A nanobody against a plasmid stabilization protein

A phenylalanine sits in a surface loop of this plasmid stabilization protein from Hyphomicrobiales, with one arginine beside it and another three positions along. It offers a binder an aromatic ring to cover, in the midst of charged neighbours. The structures and outcomes that follow are computed by a structural model, so they are plausible predictions that no experiment has checked.

Target sequence: MRVELAAKAESDLRDIALFIAADNPARAMSFYEELETACLELARFPERFQVIHSSDGAEIRRRVYGKYVILYRFFKIRIVVLRVVRGSINLDALFDGSDSEI

Starting nanobody: QVQLVESGGGLVQAGGSLRLSCAASGSIVSINDVGWYRQAPGKQRELVAAIFSDGDTYYADSVKGRFTISRDNAKNTVYLQMNSLKPGDTAVYYCNLAYVRGRNADHYWGQGTQVTVSS

A model of the two together, with the target as the first chain:
């Protein structure tokens, strides 16, 4: 089972790290590594996290990590991390259109 | 090389109990992530419970409070204690070992053990 980060998810991680690095470069690096590890851990029984949307036999699931939410698609043997965002955003609004565009 | 053998399945009346075992053999170490899945005929396989190398556990809502996963590292064996069984628990039960390497996890499956719960 393989974990891939979509381009938007990779950008999300970099943006989070850049935000923290303005005041704390060491913590930015350590937190980037924590989030990346949390994404890679999704290969360990990815069905344990809540389904928030289901389309075309593919499930979109949510893992909470601190103040952040990891949104990923799980289908067959593939996991694609779609986004890593603050938990305060309105996730329902993200799914009013296309799941693959979030 | 990793091999997984499930045992402990069988026929049981509703309200009864069964204990499933998943014995791991080969060049495996005692600390690994192990999950139990089940599949009823015509249905998708579902994750029922998992135990992680740090001892953390997961249970599906449909079994929480009735099933307990545990590990005996000395025997390289993971158990699923199933209490208060219902006809809806009827399925083939599979154990799965997950071994994480970077961006990948290798998953090893057992052959399965049948659990049948009669009403």

Both chains are numbered sequentially, without an antibody numbering scheme, and every swap is in the nanobody. The phenylalanine is target F45, and the arginines are R44 and R48. At the start, binder D33, Y37, L47, A50, F52, N96, A98 and H107 all touch F45. Binder D33 also forms a salt bridge with target R44, while the binder's CDR3 loop makes backbone hydrogen bonds to target M1 and V3. The starting design serves as the current lead until a variant improves on it.

The first variant is G35S, at a CDR1 glycine that only grazes target F45. It is far less likely to bind, by the model, and is set aside. No reliable complex emerges, so the serine's contacts are unknown. Glycine has no side chain, and there may be no room for even a small one so close to the ring.

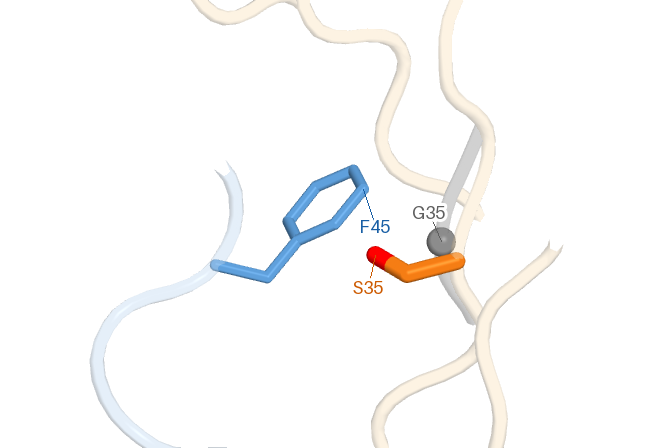
G35S beside target F45, with the old side chain in gray, the new one in orange and target residues in blue. In every panel, a dashed line is a polar contact in that particular model; the discussion ignores those that don't recur across predictions.

F52D+N104F+H107F alters two loops. In CDR2, F52 lies against target R44, F45 and R48. In CDR3, N104 brushes target M1 and R2, while H107 touches M1 and F45 and hydrogen bonds to the backbone of A43. Predicted binding is much weaker, and the variant is dropped. The model cannot place it with confidence. Putting a charge near F45 or removing the histidine's polar ring could be costly, but the swaps cannot be separated.

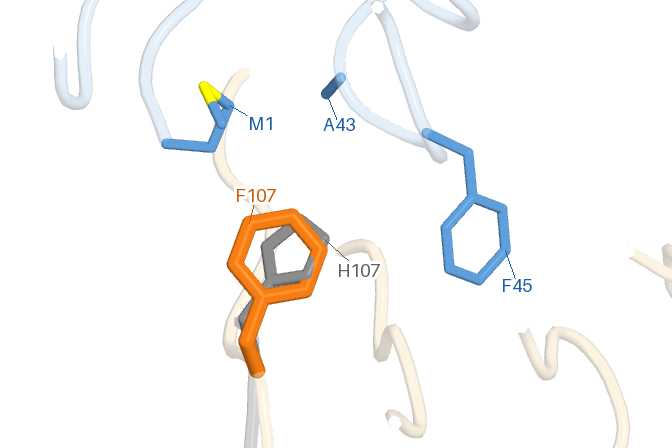
H107F with target M1, A43 and F45.

Y58H replaces a CDR2 tyrosine that rests on target R48. Predicted binding is about the same, and the current lead keeps its tyrosine. Histidine rests on R48 too, which suggests that either flat ring can serve as a surface for the arginine.

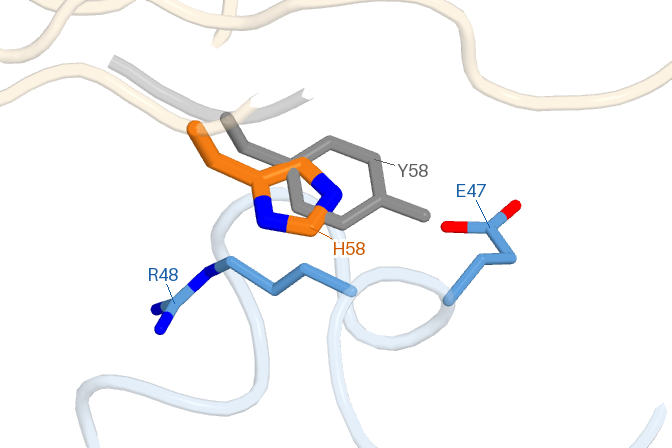
Y58H with target E47 and R48.

D33L+F52Y+V100I changes three neighbours of target R44: the CDR1 aspartate that pairs with it, F52, which also reaches target F45 and R48, and V100 in CDR3. The combination is predicted to weaken binding greatly and is discarded. It has no dependable pose. Leucine cannot form a salt bridge, a plausible cost, though the added bulk at the other two positions may also matter.

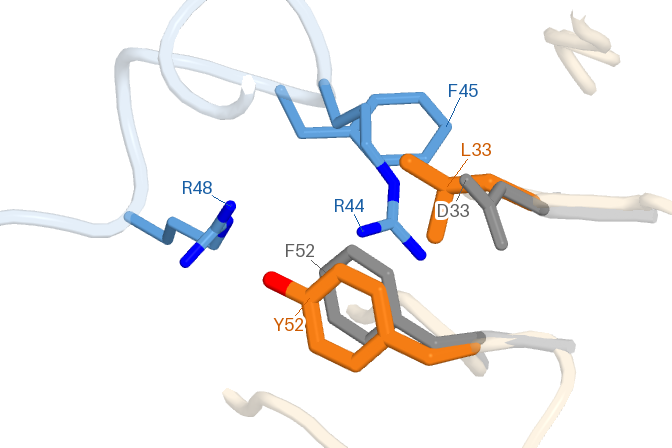
F52Y and D33L, overlaid on the earlier design's pose, with target R44, F45 and R48.

F52L, on its own, exchanges the ring that spans target R44, F45 and R48 for a smaller, branched hydrocarbon. Predicted binding is stronger, and this variant becomes the current lead. L52 touches only F45, and binder D33 loses its own contact with that ring. A shorter list of contacts does not explain the gain, although leucine may fit more comfortably between the arginines while keeping the spot nonpolar.

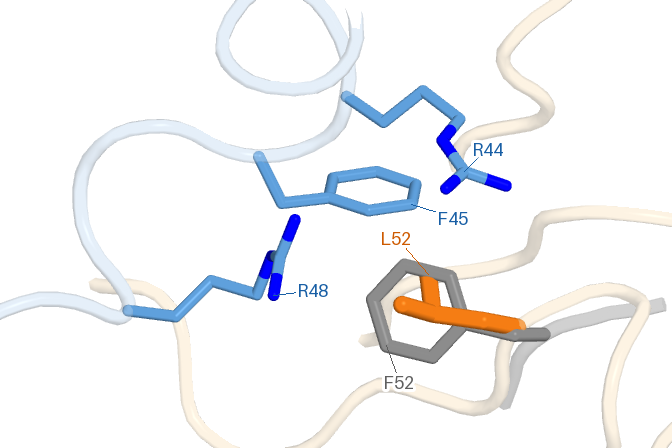
F52L with target R44, F45 and R48.

In D33S+L52R, the swaps remove the aspartate paired with target R44 and the leucine lying on target F45. By the model, this variant is much less likely to bind, so the lead stands. No trustworthy pose is found. Together the swaps take away a negative charge and add a positive one near two target arginines, making repulsion a reasonable suspect.

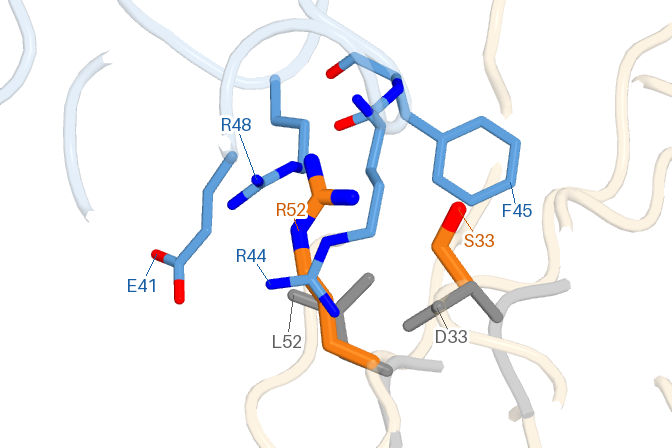
L52R and D33S, overlaid on the earlier design's pose, with target E41, R44, F45 and R48.

A98M+A105W enlarges two CDR3 alanines. A98 touches target F45, and A105 touches target A43 and shares a backbone hydrogen bond with M1. The pair is predicted to weaken binding and is not kept. M98 now reaches target A43, R44 and F45, and W105 lies on A43 and R44. However, the backbone bonds from binder 105 to M1 and from binder R103 to V3 are gone, as is the contact of binder V100 with R44. The larger side chains probably push the loop away from the target's strand.

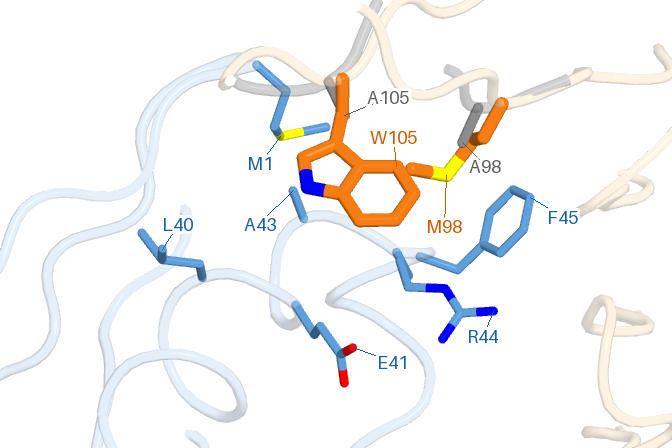
A105W and A98M with target M1, L40, E41, A43, R44 and F45.

L52F+R101S restores phenylalanine where leucine meets target F45, and shortens a CDR3 arginine that has no lasting target contact. Predicted binding is weaker, and the lead retains L52 and R101. F52 again spans target R44, F45 and R48, while S101 makes no stable contact. The result agrees with the earlier preference for leucine, though the serine could contribute.

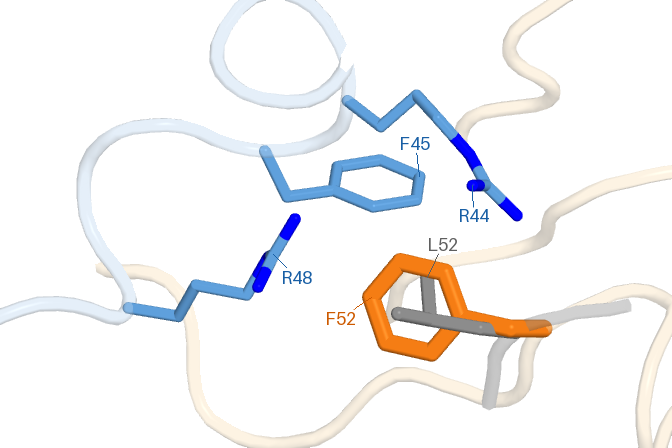
L52F with target R44, F45 and R48.

G35V+L52T puts side chains that branch near the backbone at two positions facing target F45, which the glycine skims and the leucine presses against. The model finds binding far less likely, and neither swap is retained. The complex is too uncertain to read. Crowding at position 35 would agree with G35S, but threonine also offers less nonpolar surface than leucine.

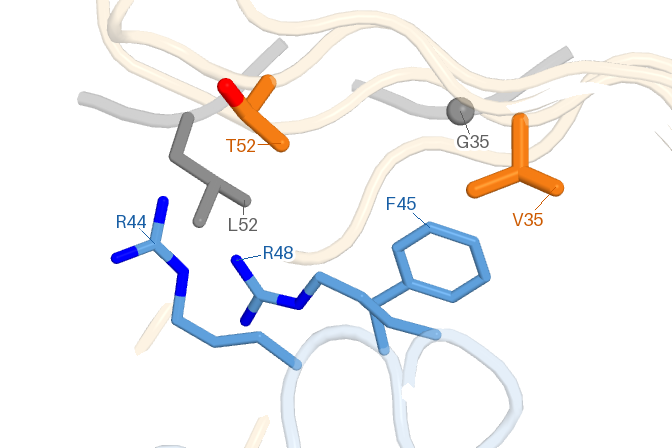
L52T and G35V with target R44, F45 and R48.

A98I+R103S+A105P reworks CDR3. A98 touches target F45, and A105 holds target M1 by its backbone and touches A43. R103 has a backbone bond to target V3, a salt bridge with E36 and a contact with L40. Predicted binding weakens, leaving the lead unchanged. I98 touches R44 as well as F45, but S103 has no persistent contact and P105 only grazes M1 and A43. Binder N96, V100 and H107 also lose interactions. Proline has no backbone NH to donate, so disrupted pairing with the target's strand is a likely part of the cost.

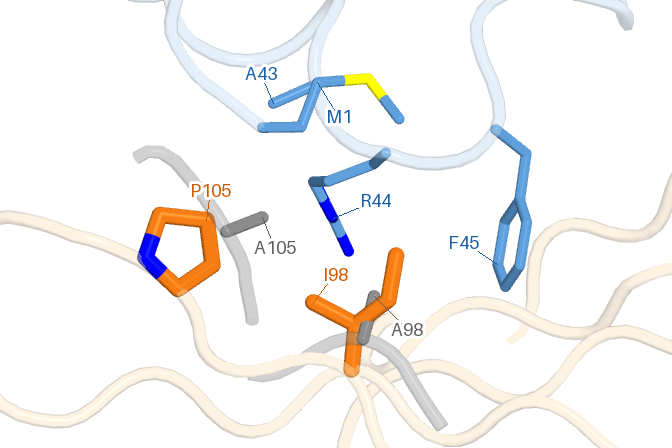
A98I and A105P with target M1, A43, R44 and F45.

L52Y+D106E+H107R changes the leucine on target F45, a CDR3 aspartate with no regular target contact, and the histidine that meets target M1, A43 and F45. Predicted binding is far weaker, and the variant is abandoned. Without a credible pose, no single swap can be blamed. Tyrosine does return a large ring to position 52, where leucine has fared better than phenylalanine.

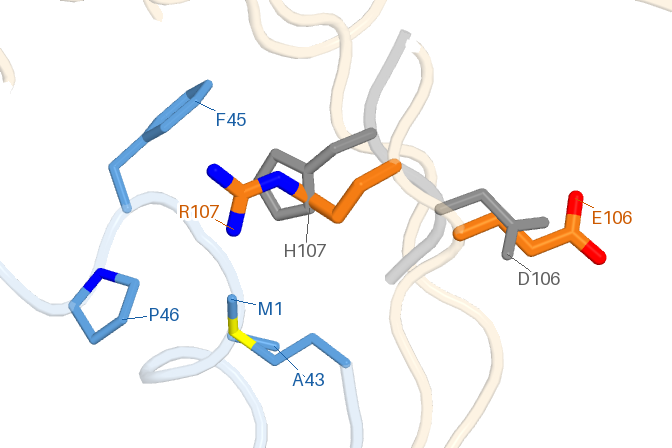
H107R and D106E with target M1, A43, F45 and P46.

N104Y places a ring at a CDR3 position where asparagine now rests on target R2. The model sees essentially no change in the likelihood of binding, and the lead stays as it is. Y104 also rests on R2, and binder L52 picks up a contact with target R44. This position appears to accept extra bulk without profiting from it.

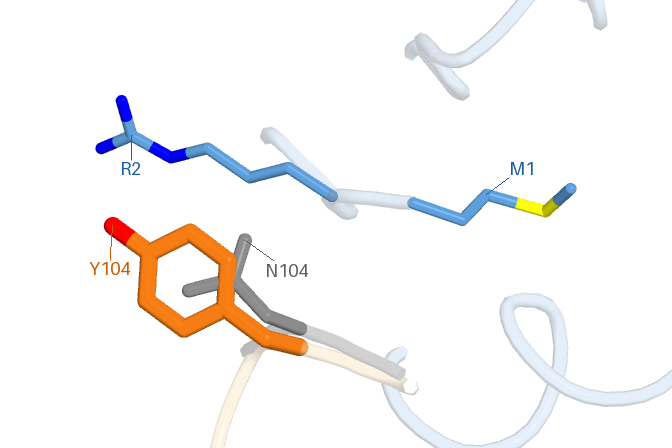
N104Y with target M1 and R2.

Y58V trades the tyrosine against target R48 for a short, branched side chain. It is less likely to bind, by the model, and Y58 remains. Valine still touches R48, so the mere presence of a contact does not explain the difference. Since histidine is tolerated here, the arginine probably favors a flat ring to lie against.

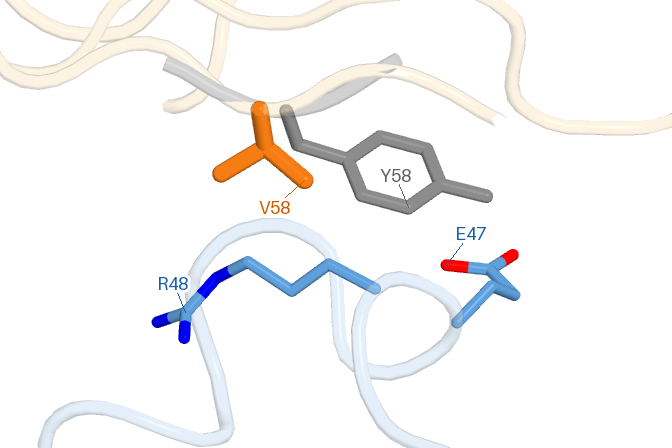
Y58V with target E47 and R48.

D33Y changes only the aspartate that lies against target R44 and forms a salt bridge with it. This is predicted to weaken binding sharply, and the aspartate stays. Y33 still touches R44 and even hydrogen bonds to it, but carries no charge. A bulky neutral partner seems a poor substitute for a compact carboxylate, in keeping with the two earlier variants that remove D33.

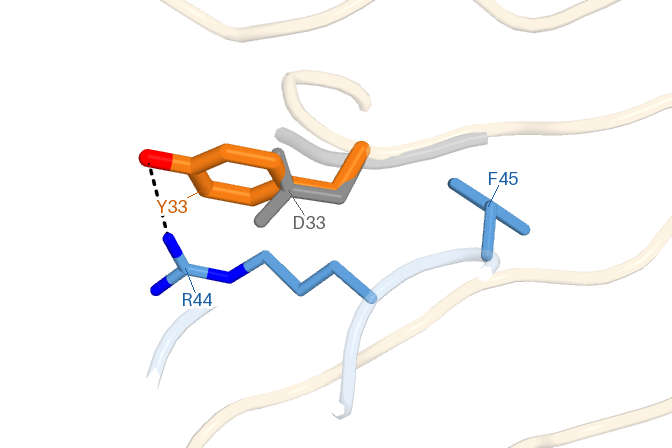
D33Y with target R44 and F45.

Y99R+N104Y+H107R lies wholly in CDR3. Y99 has no sustained target contact, N104 touches target R2, and H107 touches target M1 and F45 while bonding to the backbone of A43. The variant is more likely to bind, by the model, and all three swaps enter the current lead. R99 makes no stable contact, Y104 stays on R2, and R107 keeps M1 and F45 without the A43 bond. Binder R103 gains a further hydrogen bond to the backbone of target V3, while binder L47 loses touch with target R48. The loop may sit better against the strand. N104Y alone is neutral, which points toward the arginines or the combination, and H107R evidently need not be what harms L52Y+D106E+H107R.

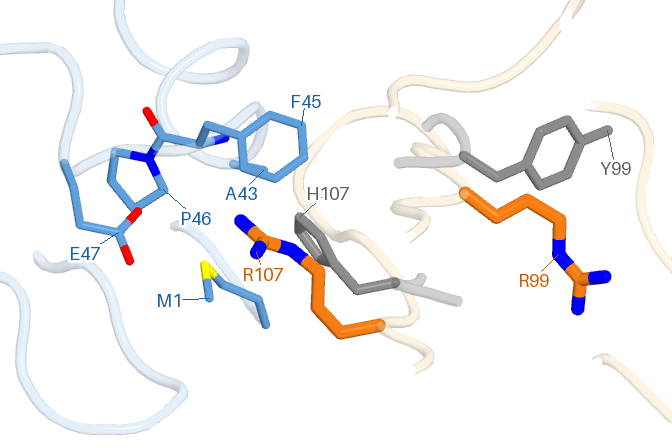
H107R and Y99R with target M1, A43, F45, P46 and E47.

A50V+G102S adds a little bulk to a CDR2 alanine on target F45 and to a CDR3 glycine that brushes target L40. The pair is predicted to strengthen binding and is carried into the current lead. V50 touches both F45 and target R48, and binder L47 regains its contact with R48. S102 only skims target L40 and A43. Valine filling a small gap beside the ring is an attractive explanation, but neither swap is tested alone.

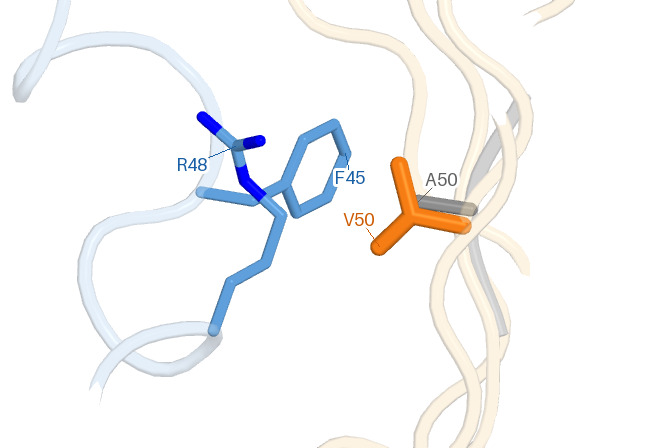
A50V with target F45 and R48.

V34L+S53D+V100D involves all three binding loops. V34 lightly touches target F45, S53 hydrogen bonds to target R44, and V100 lies against R44. Predicted binding is much weaker, so none is adopted. L34 still only grazes F45. D53 forms a salt bridge with R44, but D100 hardly reaches it, binder L52 loses it, and binder R103 gives up part of its hold on target V3. With D33 already present, two more carboxylates may repel one another while stripping nonpolar cover from the arginine.

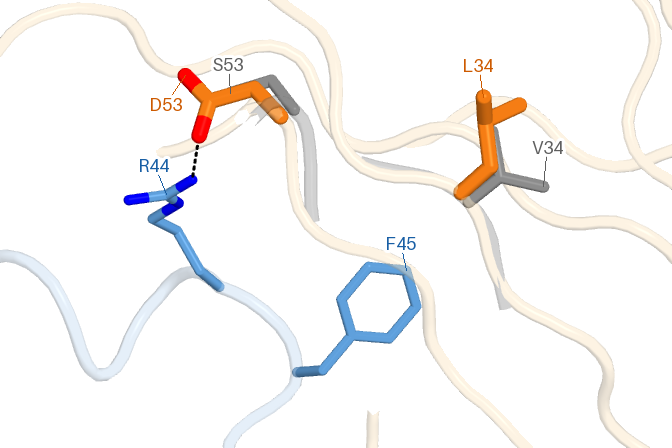
S53D and V34L with target R44 and F45.

G35D+S102L replaces the glycine at the edge of target F45 and the serine that skims target L40 and A43. The model makes this variant far less likely to bind, and the lead is unchanged. It yields no settled pose. Aspartate brings both volume and charge next to the ring, and the result matches the other swaps of G35, although the leucine may share the blame.

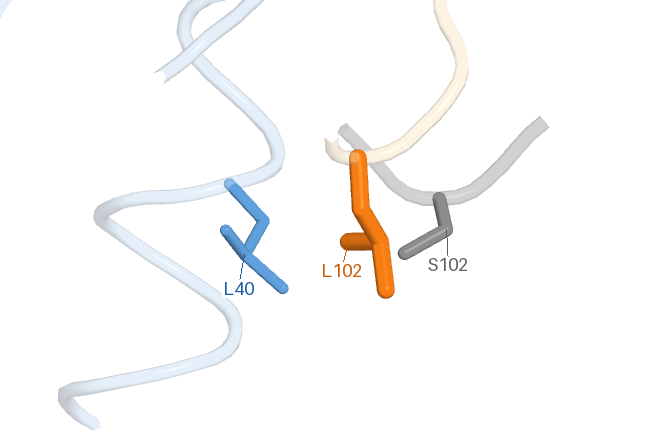
S102L, overlaid on the earlier design's pose, with target L40.

L52Q+Y58D+R107F changes the leucine now on target R44, the tyrosine on target R48 and the arginine on target F45. It is predicted to weaken binding severely and is rejected. The model gives no firm placement. Losing the ring at 58 and the nonpolar side chain at 52 would fit earlier results, while the effect of F107 remains unresolved.

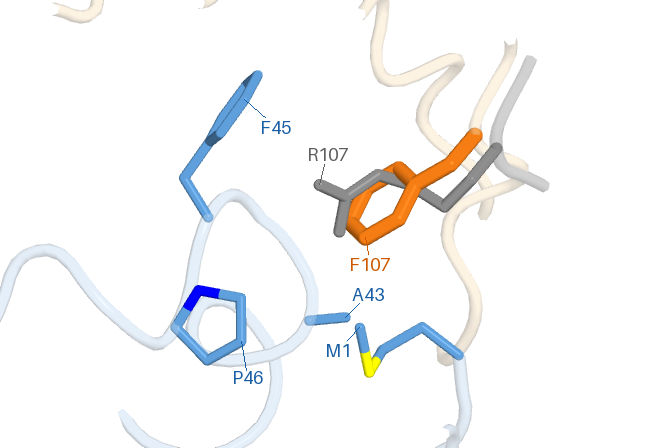
R107F with target M1, A43, F45 and P46.

The best design overall carries A50V+F52L+Y99R+G102S+N104Y+H107R. Its predicted binding is far stronger than that of the start, and its interface is modelled with confidence.

Final nanobody: QVQLVESGGGLVQAGGSLRLSCAASGSIVSINDVGWYRQAPGKQRELVAVILSDGDTYYADSVKGRFTISRDNAKNTVYLQMNSLKPGDTAVYYCNLARVRSRYADRYWGQGTQVTVSS

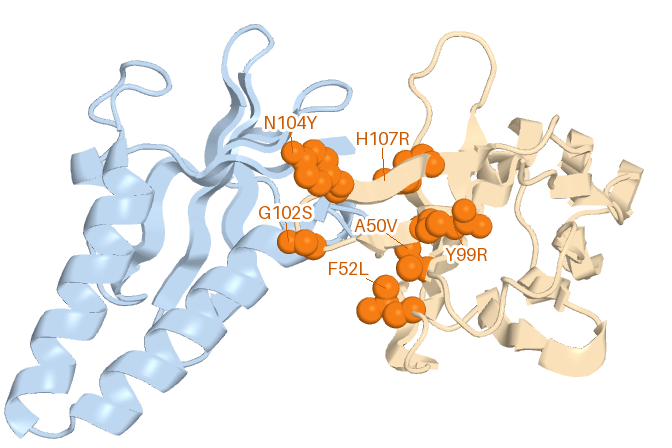
The whole final complex, with the target in pale blue, the binder in pale orange and side chains that differ from the start as orange spheres.

The predictions favor a close-fitting pocket for target F45, lined by binder Y37, L47, V50, N96, A98 and R107, with Y37 also hydrogen bonding to target E47. Several of these residues are never varied, so their importance is inferred from contacts. Position 35 is best left as glycine, since every variant with a side chain there fares much worse.

For target R44, the predictions favor one compact acid at binder 33, a hydrogen bond from S53, and nonpolar cover from L52 and V100. Leucine outperforms phenylalanine at 52, and polar or charged replacements appear only in combinations that fare badly. Target R48 is best met by a flat ring at binder 58, either tyrosine or histidine.

Along the target's first strand, the predictions favor keeping the backbone bonds from binder R103 and A105 to target V3 and M1, with small residues at 98 and 105 and more freedom at 104. They argue against enlarging side chains at the expense of that pairing, crowding the F45 pocket, and either removing the acid that faces R44 or surrounding it with more.